Shaping a helical minibinder against aggrecan core protein

How does a small helical protein grip a surface that is only partly greasy? This site on aggrecan core protein, from ray-finned fish (Actinopteri), combines a short helix bearing valine, tyrosine and leucine with polar loops and arginine-bearing strands. A binder has to cover the nonpolar side chains while finding partners for the polar groups around them.

The target sequence, which may be a single domain of the protein: MKRPSGTKNGEVFHSSVPDKMSLATASTHCHSLGAQLATVGQLYLAWQAGLDRCDPGWLADGSARYPINAPRRNCGGDEPAGVRTVYGNANRTGAPDTADLYDAFCYRGTHFGR

The starting binder, 83 residues long: SPPSEWEEEILEAQLERLFDLFEEYRPRYAERNGGNPAAMRAFNRLMDRSMDEFMEINDAEGRDAFIDRMEAVLERMVAEAEQ

The predicted pose of the binder on its target:
Amino acid sequence: MKRPSGTKNGEVFHSSVPDKMSLATASTHCHSLGAQLATVGQLYLAWQAGLDRCDPGWLADGSARYPINAPRRNCGGDEPAGVRTVYGNANRTGAPDTADLYDAFCYRGTHFGR
Amino acid sequence: SPPSEWEEEILEAQLERLFDLFEEYRPRYAERNGGNPAAMRAFNRLMDRSMDEFMEINDAEGRDAFIDRMEAVLERMVAEAEQ
Repeated sequence: MKRPSGTKNGEVFHSSVPDKMSLATASTHCHSLGAQLATVGQLYLAWQAGLDRCDPGWLADGSARYPINAPRRNCGGDEPAGVRTVYGNANRTGAPDTADLYDAFCYRGTHFGR
Repeated sequence: SPPSEWEEEILEAQLERLFDLFEEYRPRYAERNGGNPAAMRAFNRLMDRSMDEFMEINDAEGRDAFIDRMEAVLERMVAEAEQ
């Protein structure tokens, strides 16, 4: 069975709520939308396809990342384009606490891929 | 005709392999250097640079070769930290 080109690989999207979310809440949030937290690989592919979002979001691996297509001062400072990582410490080490509040990157598979 | 879906699936799988490779070595490297902040900063920088470089490789064979070379680099880093 063949699907339309734009829906074959699924969709990665940034999703937010006013108060932002812990990792656990972000996972539940994606599920409530018929999706699941995106993997790092899925986010990289979405970034390569043009996704640009400075607001960090949780991923399935428990990391928080933001995909950017150009350096911006309010978005990682001098960080080059790519999928950049939020670190728990200013010295670029450690992971964020899973209770910290970020948005979510959700992945929703195609209709036949659920 | 060769489907773009097939190419994206291969790339996605290779991306996940490379990411998983770094995450496999991260705790091993941290254990060897006692979680030294400078060492872990360098590891994180290597990961970012490697992922960026990986995305510039346009063929599956080249990506597989890159992952193999990165595994050797990571093995050497852990081995040297043991000294």

All structures and outcomes here are model predictions, and experiments might show something different. At the start, the binder's first helix lies across the target's Gly41, Tyr44 and Leu45, while its second reaches Tyr44, Gln48, Arg84 and Tyr87. Each candidate is made from the baseline, meaning the best design so far, and is compared with it.

Candidate 1. M47N edits the binder's second helix, where Met47 only grazes the target's Arg65. Against the target, the M47N form is predicted to perform better than the baseline. Asn47 makes no lasting contact with the target, so no new interaction explains the gain. A small polar residue may simply suit this lightly engaged position better than a long nonpolar one. M47N is carried forward.

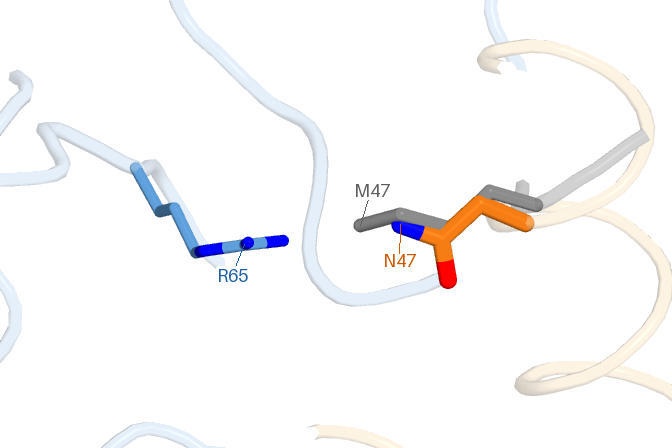
The M47N edit near the target's Arg65, with the old side chain in gray, the new one in orange and target residues in blue. Here and below, any dashes link polar atoms that lie close in one sampled model; the text goes by what most predictions agree on, which may be fewer bonds.

Candidate 2. E8T/E12Y changes two glutamates in the first helix. Glu8 brushes the target's Thr7, Asn9 and Leu45, and Glu12 rests against its Leu45. In the model, this binder underperforms the baseline by a wide margin. Thr8 only skims the target's Asn9, while Tyr12 lies against its Gln42 and Leu45. The binder repositions, gaining some contacts while its Asn44 loses the target's Tyr87 and Arg92. The large ring or the shortened reach at position 8 could be responsible, and the pair is dropped.

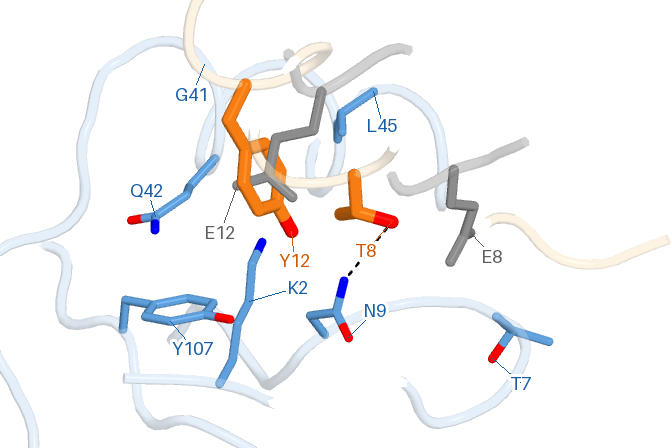
E12Y and E8T, with target residues including Thr7, Asn9, Gln42 and Leu45.

Candidate 3. M55F replaces Met55 of the second helix, which nestles against the target's Tyr44 and Gln48. With this edit, the binder is expected to bind much less strongly. The model cannot place it reliably, so there are no new contacts to read. A rigid ring plausibly fails to fit where flexible methionine can bend. Met55 stays.

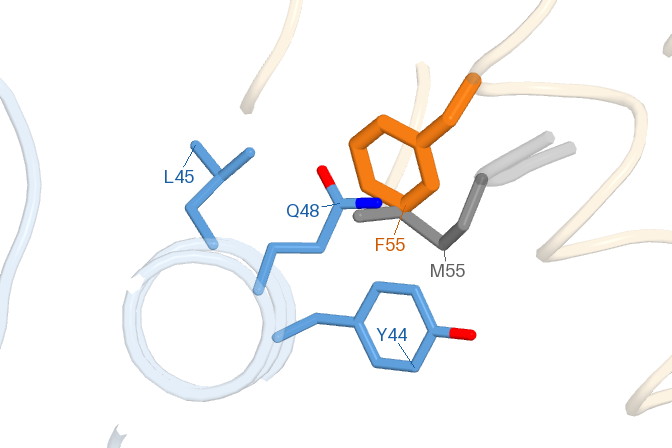
M55F beside the target's Tyr44, Leu45 and Gln48.

Candidate 4. E9M/L15Y alters the binder's Glu9, in faint contact with the target's Asn9, and its Leu15, which covers the target's Gly41, Tyr44 and Leu45. The computed verdict is probably a large loss in affinity. No trustworthy bound arrangement emerges. Crowding by tyrosine at the center of the patch is a reasonable suspect, although the methionine cannot be cleared. Neither edit is kept.

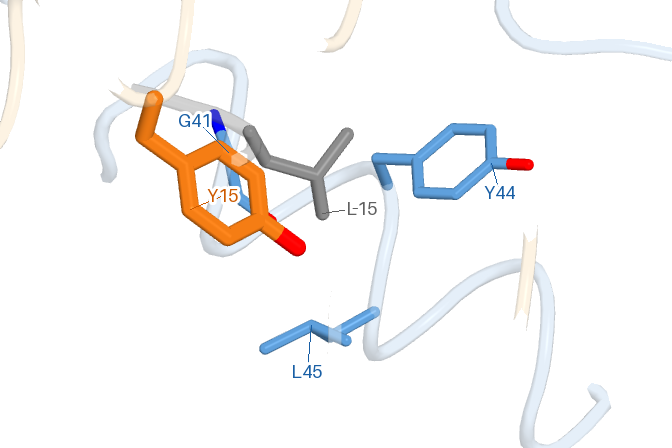
L15Y with the target's Gly41, Tyr44 and Leu45.

Candidate 5. E8A/R41L edits both helices. The binder's Glu8 lightly touches the target's Thr7, Asn9 and Leu45, and its Arg41 skims the target's loop at Asn91, Arg92 and Thr93. The E8A/R41L form is predicted to perform far worse than the baseline. Ala8 falls out of regular contact, while Leu41 settles against the target's Arg92. Such modest contact changes hardly explain so large a drop, though both edits remove a charged side chain beside a polar loop. The baseline stands.

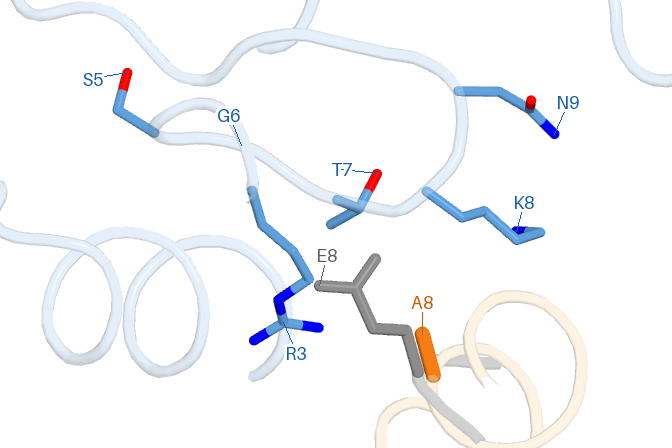
E8A near the target's Thr7, Lys8 and Asn9.

Candidate 6. M55L puts a branched side chain in place of the binder's Met55, the neighbor of the target's Tyr44 and Gln48. As modelled, the binder falls far short of the baseline. Leu55 still meets Gln48 but no longer reaches Tyr44. Elsewhere, the binder's Glu12 gains a hydrogen bond to the target's Gln42, and its Asp48 a salt bridge to the target's Arg84, without rescuing the result. Taken with phenylalanine, this suggests that the position needs methionine's long, unbranched shape as well as its nonpolar character. Met55 is retained.

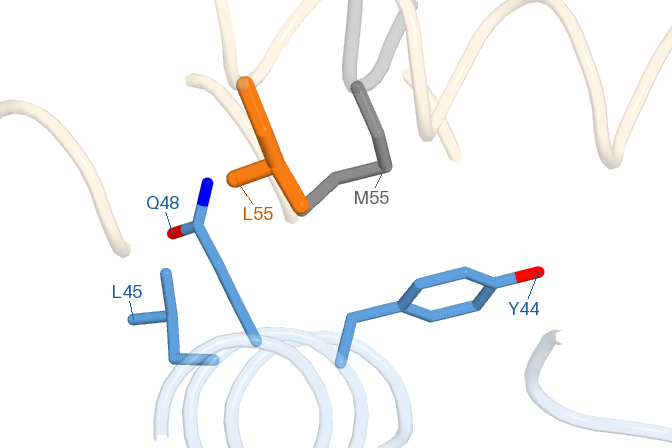
M55L beside the target's Tyr44, Leu45 and Gln48.

Candidate 7. E12F/R41Y places rings at the binder's Glu12, which leans on the target's Leu45, and at its Arg41, which grazes the target's Asn91, Arg92 and Thr93. Edited this way, the binder is predicted to bind far less strongly. Phe12 spreads over the target's Gly41, Gln42 and Leu45, and Tyr41 lies along its Arg92, but the binder's Asn44 loses its hydrogen bond to the Arg92 backbone. The added bulk may disturb the fit, though neither ring can be blamed alone. Both are discarded.

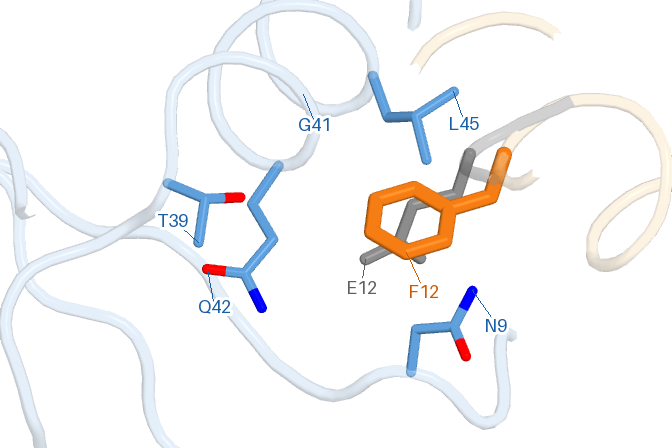
E12F among target residues including Gly41, Gln42 and Leu45.

Candidate 8. E9D/D48N shortens the binder's Glu9, which just reaches the target's Asn9, and neutralizes its Asp48, which sits near the like-charged Glu79 of the target. The prediction is probably a loss in affinity. Neither new residue holds a contact. The binder moves, separating its Phe19 from the target's Asp61 and its Asn44 from the target's Tyr87 and Arg92. Removing a repulsion sounds helpful, but the same acid may also be drawn to the target's Arg84. The edits are not separated, and neither is adopted.

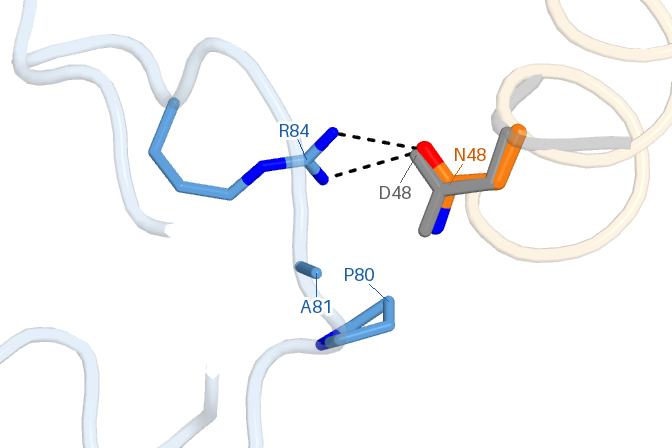
D48N near the target's Pro80, Ala81 and Arg84, with the old binder laid onto the new pose.

Candidate 9. E5A/E12V replaces the binder's Glu5, which lies against the target's Lys8, and its Glu12, which lies against the target's Leu45. This form is predicted to perform far better than the baseline. Ala5 hydrogen-bonds through its backbone to the target's Asn9, and Val12 fits against its Gly41 and Leu45. The binder reseats: its Pro3 backbone bonds to the target's Lys8, its Glu16 meets Val40 and its Phe19 meets Tyr44. In exchange, Phe19 leaves the target's Asp61 and the binder's Asn44 gives up Tyr87 and Arg92. Smaller side chains probably let the first helix settle closer, which would fit the poor showing of both candidates with rings at position 12. The edits share the credit and enter the baseline together.

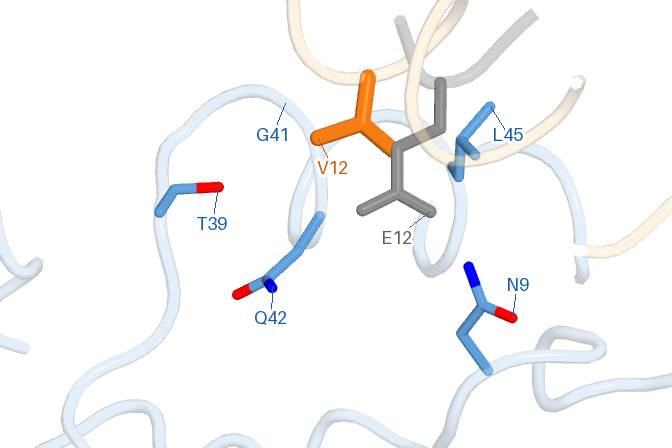
E12V among target residues including Gly41, Gln42 and Leu45.

Candidate 10. F19L/E23D trims the binder's Phe19, now against the target's Val40, Tyr44 and Arg65, and its Glu23, which brushes the target's Arg65 and Tyr87. In the model, the binder badly underperforms the baseline. Leu19 keeps only Val40, and Asp23 has no persistent partner. The binder slides, restoring its Asn44 contacts but breaking the bond from its Pro3 and pulling its Leu15 off the target's Leu45. The ring probably spans a surface that leucine cannot, though E23D may contribute. The pair is set aside.

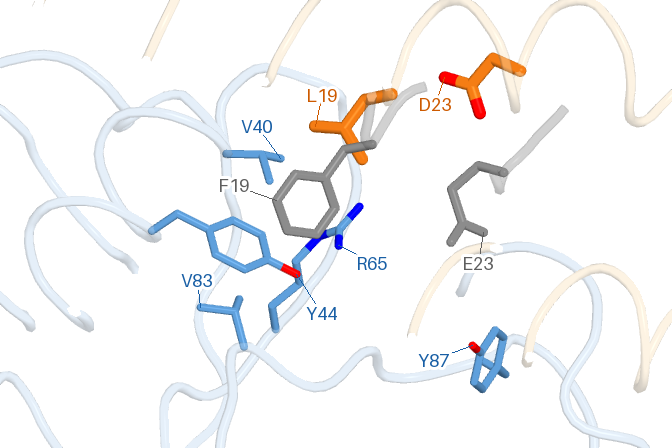
F19L and E23D, with target residues including Val40, Tyr44, Arg65 and Tyr87.

Candidate 11. A5T enlarges the binder's Ala5, whose backbone bonds to the target's Asn9. With this edit, binding is expected to be much weaker. Thr5 keeps that bond and also presses against Asn9, while the binder's Glu16 loses touch with the target's Val40. These changes explain little, but a branched side chain may hinder the close approach to the loop, and threonine favors a helix less than alanine does. Ala5 stays.

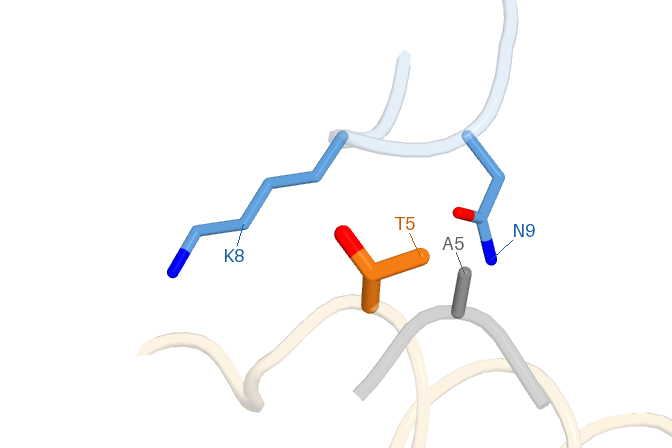
A5T beside the target's Lys8 and Asn9.

Candidate 12. E8F replaces the binder's Glu8, which in the current baseline hydrogen-bonds to the target's Thr7 and to the backbone of its Lys8 and Asn9, and also touches its Leu45. The model points to a probable large loss in affinity. Phe8 lies against Asn9 and Leu45 but cannot make those bonds. The backbone bonds from the binder's Pro3 and Ala5 disappear too. The carboxylate seems to hold the target's loop against the helix, and the earlier threonine and alanine candidates also lack it. Glu8 is kept.

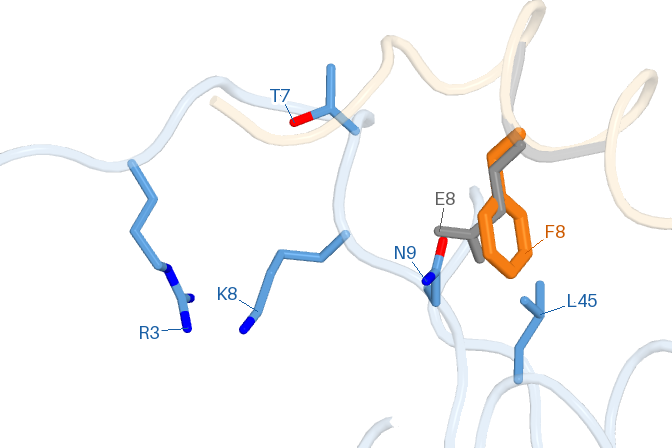
E8F with target residues including Thr7, Lys8, Asn9 and Leu45.

Candidate 13. E16D takes one carbon from the binder's Glu16, which hydrogen-bonds to the target's Thr39 and rests along Thr39, Val40 and Gly41. Against the target, the E16D form is predicted to do better than the baseline. Asp16 keeps the Thr39 bond and adds bonds to the backbone of Val40 and Gly41. The binder's Val12 also gains the target's Gln42, while its Phe19 leaves the target's Arg65. Backbone NH groups at the start of a helix lack partners within it, and the shorter acid appears well placed to cap them. E16D is carried forward.

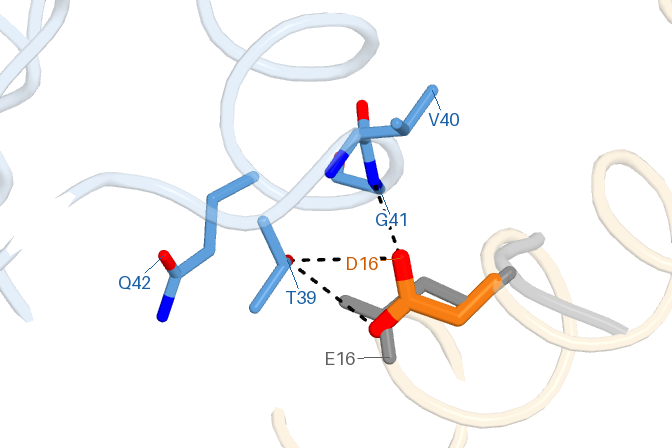
E16D with the target's Thr39, Val40, Gly41 and Gln42.

Candidate 14. L15I moves the branch point of the binder's Leu15, which sits over the target's Gly41, Tyr44 and Leu45. As modelled, the binder performs like the baseline. Ile15 touches the same residues, suggesting that either medium-sized aliphatic side chain fills this space. Leu15 remains.

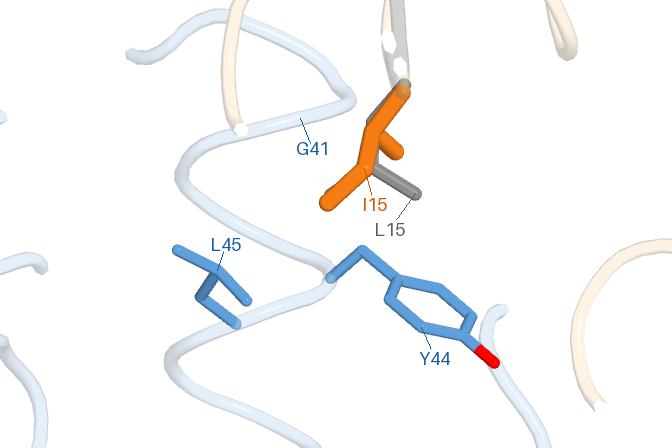
L15I with the target's Gly41, Tyr44 and Leu45.

Candidate 15. R26E reverses the charge of the binder's Arg26, which hydrogen-bonds to the target's Tyr87 and lies against Tyr87 and Thr93. The edited binder is expected to bind about as strongly. Glu26 loses Tyr87, keeps Thr93 and bonds to the backbone of the target's Gly94. The binder's Glu23 forms a salt bridge with the target's Arg65 but nears its like-charged Asp61, and the binder's Asp16 loses its bond to the target's Val40. Gains and losses seem to cancel, and Arg26 stays.

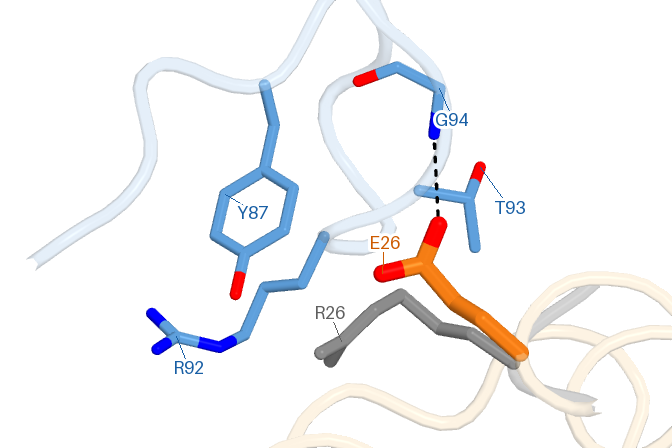
R26E beside the target's Tyr87, Arg92, Thr93 and Gly94.

Candidate 16. E9N removes the charge from the binder's Glu9, which makes only glancing contact with the target's Asn9. The computed result is probably no real difference in affinity. The new asparagine hydrogen-bonds to the target's Asn9, but an exposed bond like this may be worth little more than the bonds to water it replaces. The edit is not kept.

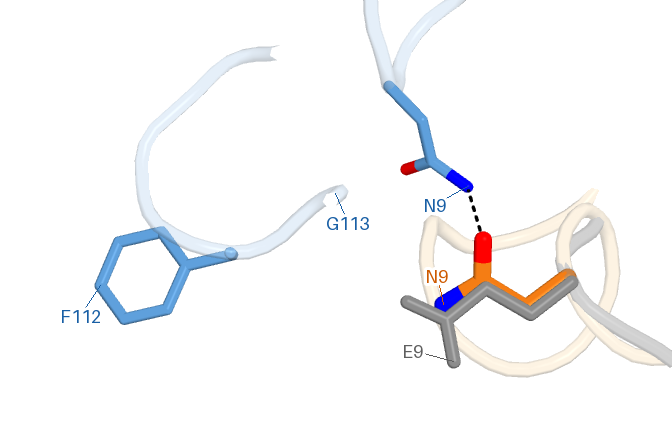
E9N near the target's Asn9, Phe112 and Gly113.

The best design overall is candidate 13, which carries E5A/E12V/E16D/M47N. It is predicted to bind far better than the starting design, and its interface is modelled with confidence.

Its sequence: SPPSAWEEEILVAQLDRLFDLFEEYRPRYAERNGGNPAAMRAFNRLNDRSMDEFMEINDAEGRDAFIDRMEAVLERMVAEAEQ

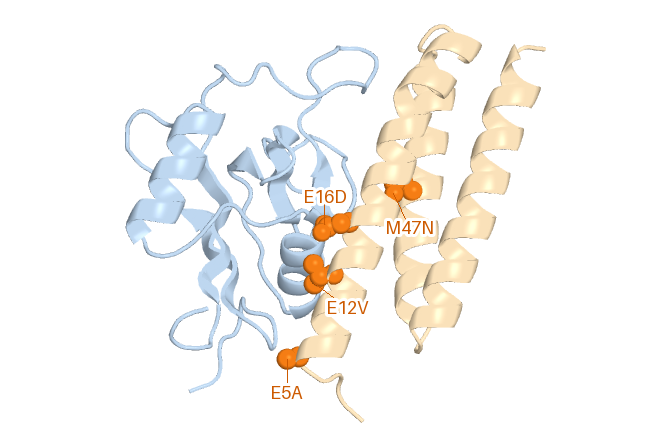
The whole final complex, with the target in pale blue, the binder in pale orange and the side chains that differ from the start as orange spheres.

What does this target want from a binder? The predictions favor a closely fitted nonpolar core over the target's Val40, Gly41, Tyr44 and Leu45. On the binder, that means compact valine at 12, leucine or isoleucine at 15, phenylalanine at 19 and flexible methionine at 55, supported by Leu11 and Met51. They also favor two precisely placed binder acids: Glu8, bonding to the target's loop from Thr7 to Asn9, and Asp16, capping the target's helix beside Thr39. Binder position 5 does best as a small alanine, and position 47 does better as asparagine than as methionine. In the final model, the binder's Asp48 pairs with the target's Arg84 and its Asn44 bonds to the target's Tyr87, while positions 9 and 26 tolerate some change.

The predictions argue against threonine at binder position 5, removing the acid at 8, and leucine or phenylalanine at 55. Less certainly, since these edits come only in pairs, they disfavor rings at 12 and 15, a smaller residue at 19, and replacing Arg41 or Asp48. Throughout, they favor a side chain that fits its spot over one that merely touches more of the target.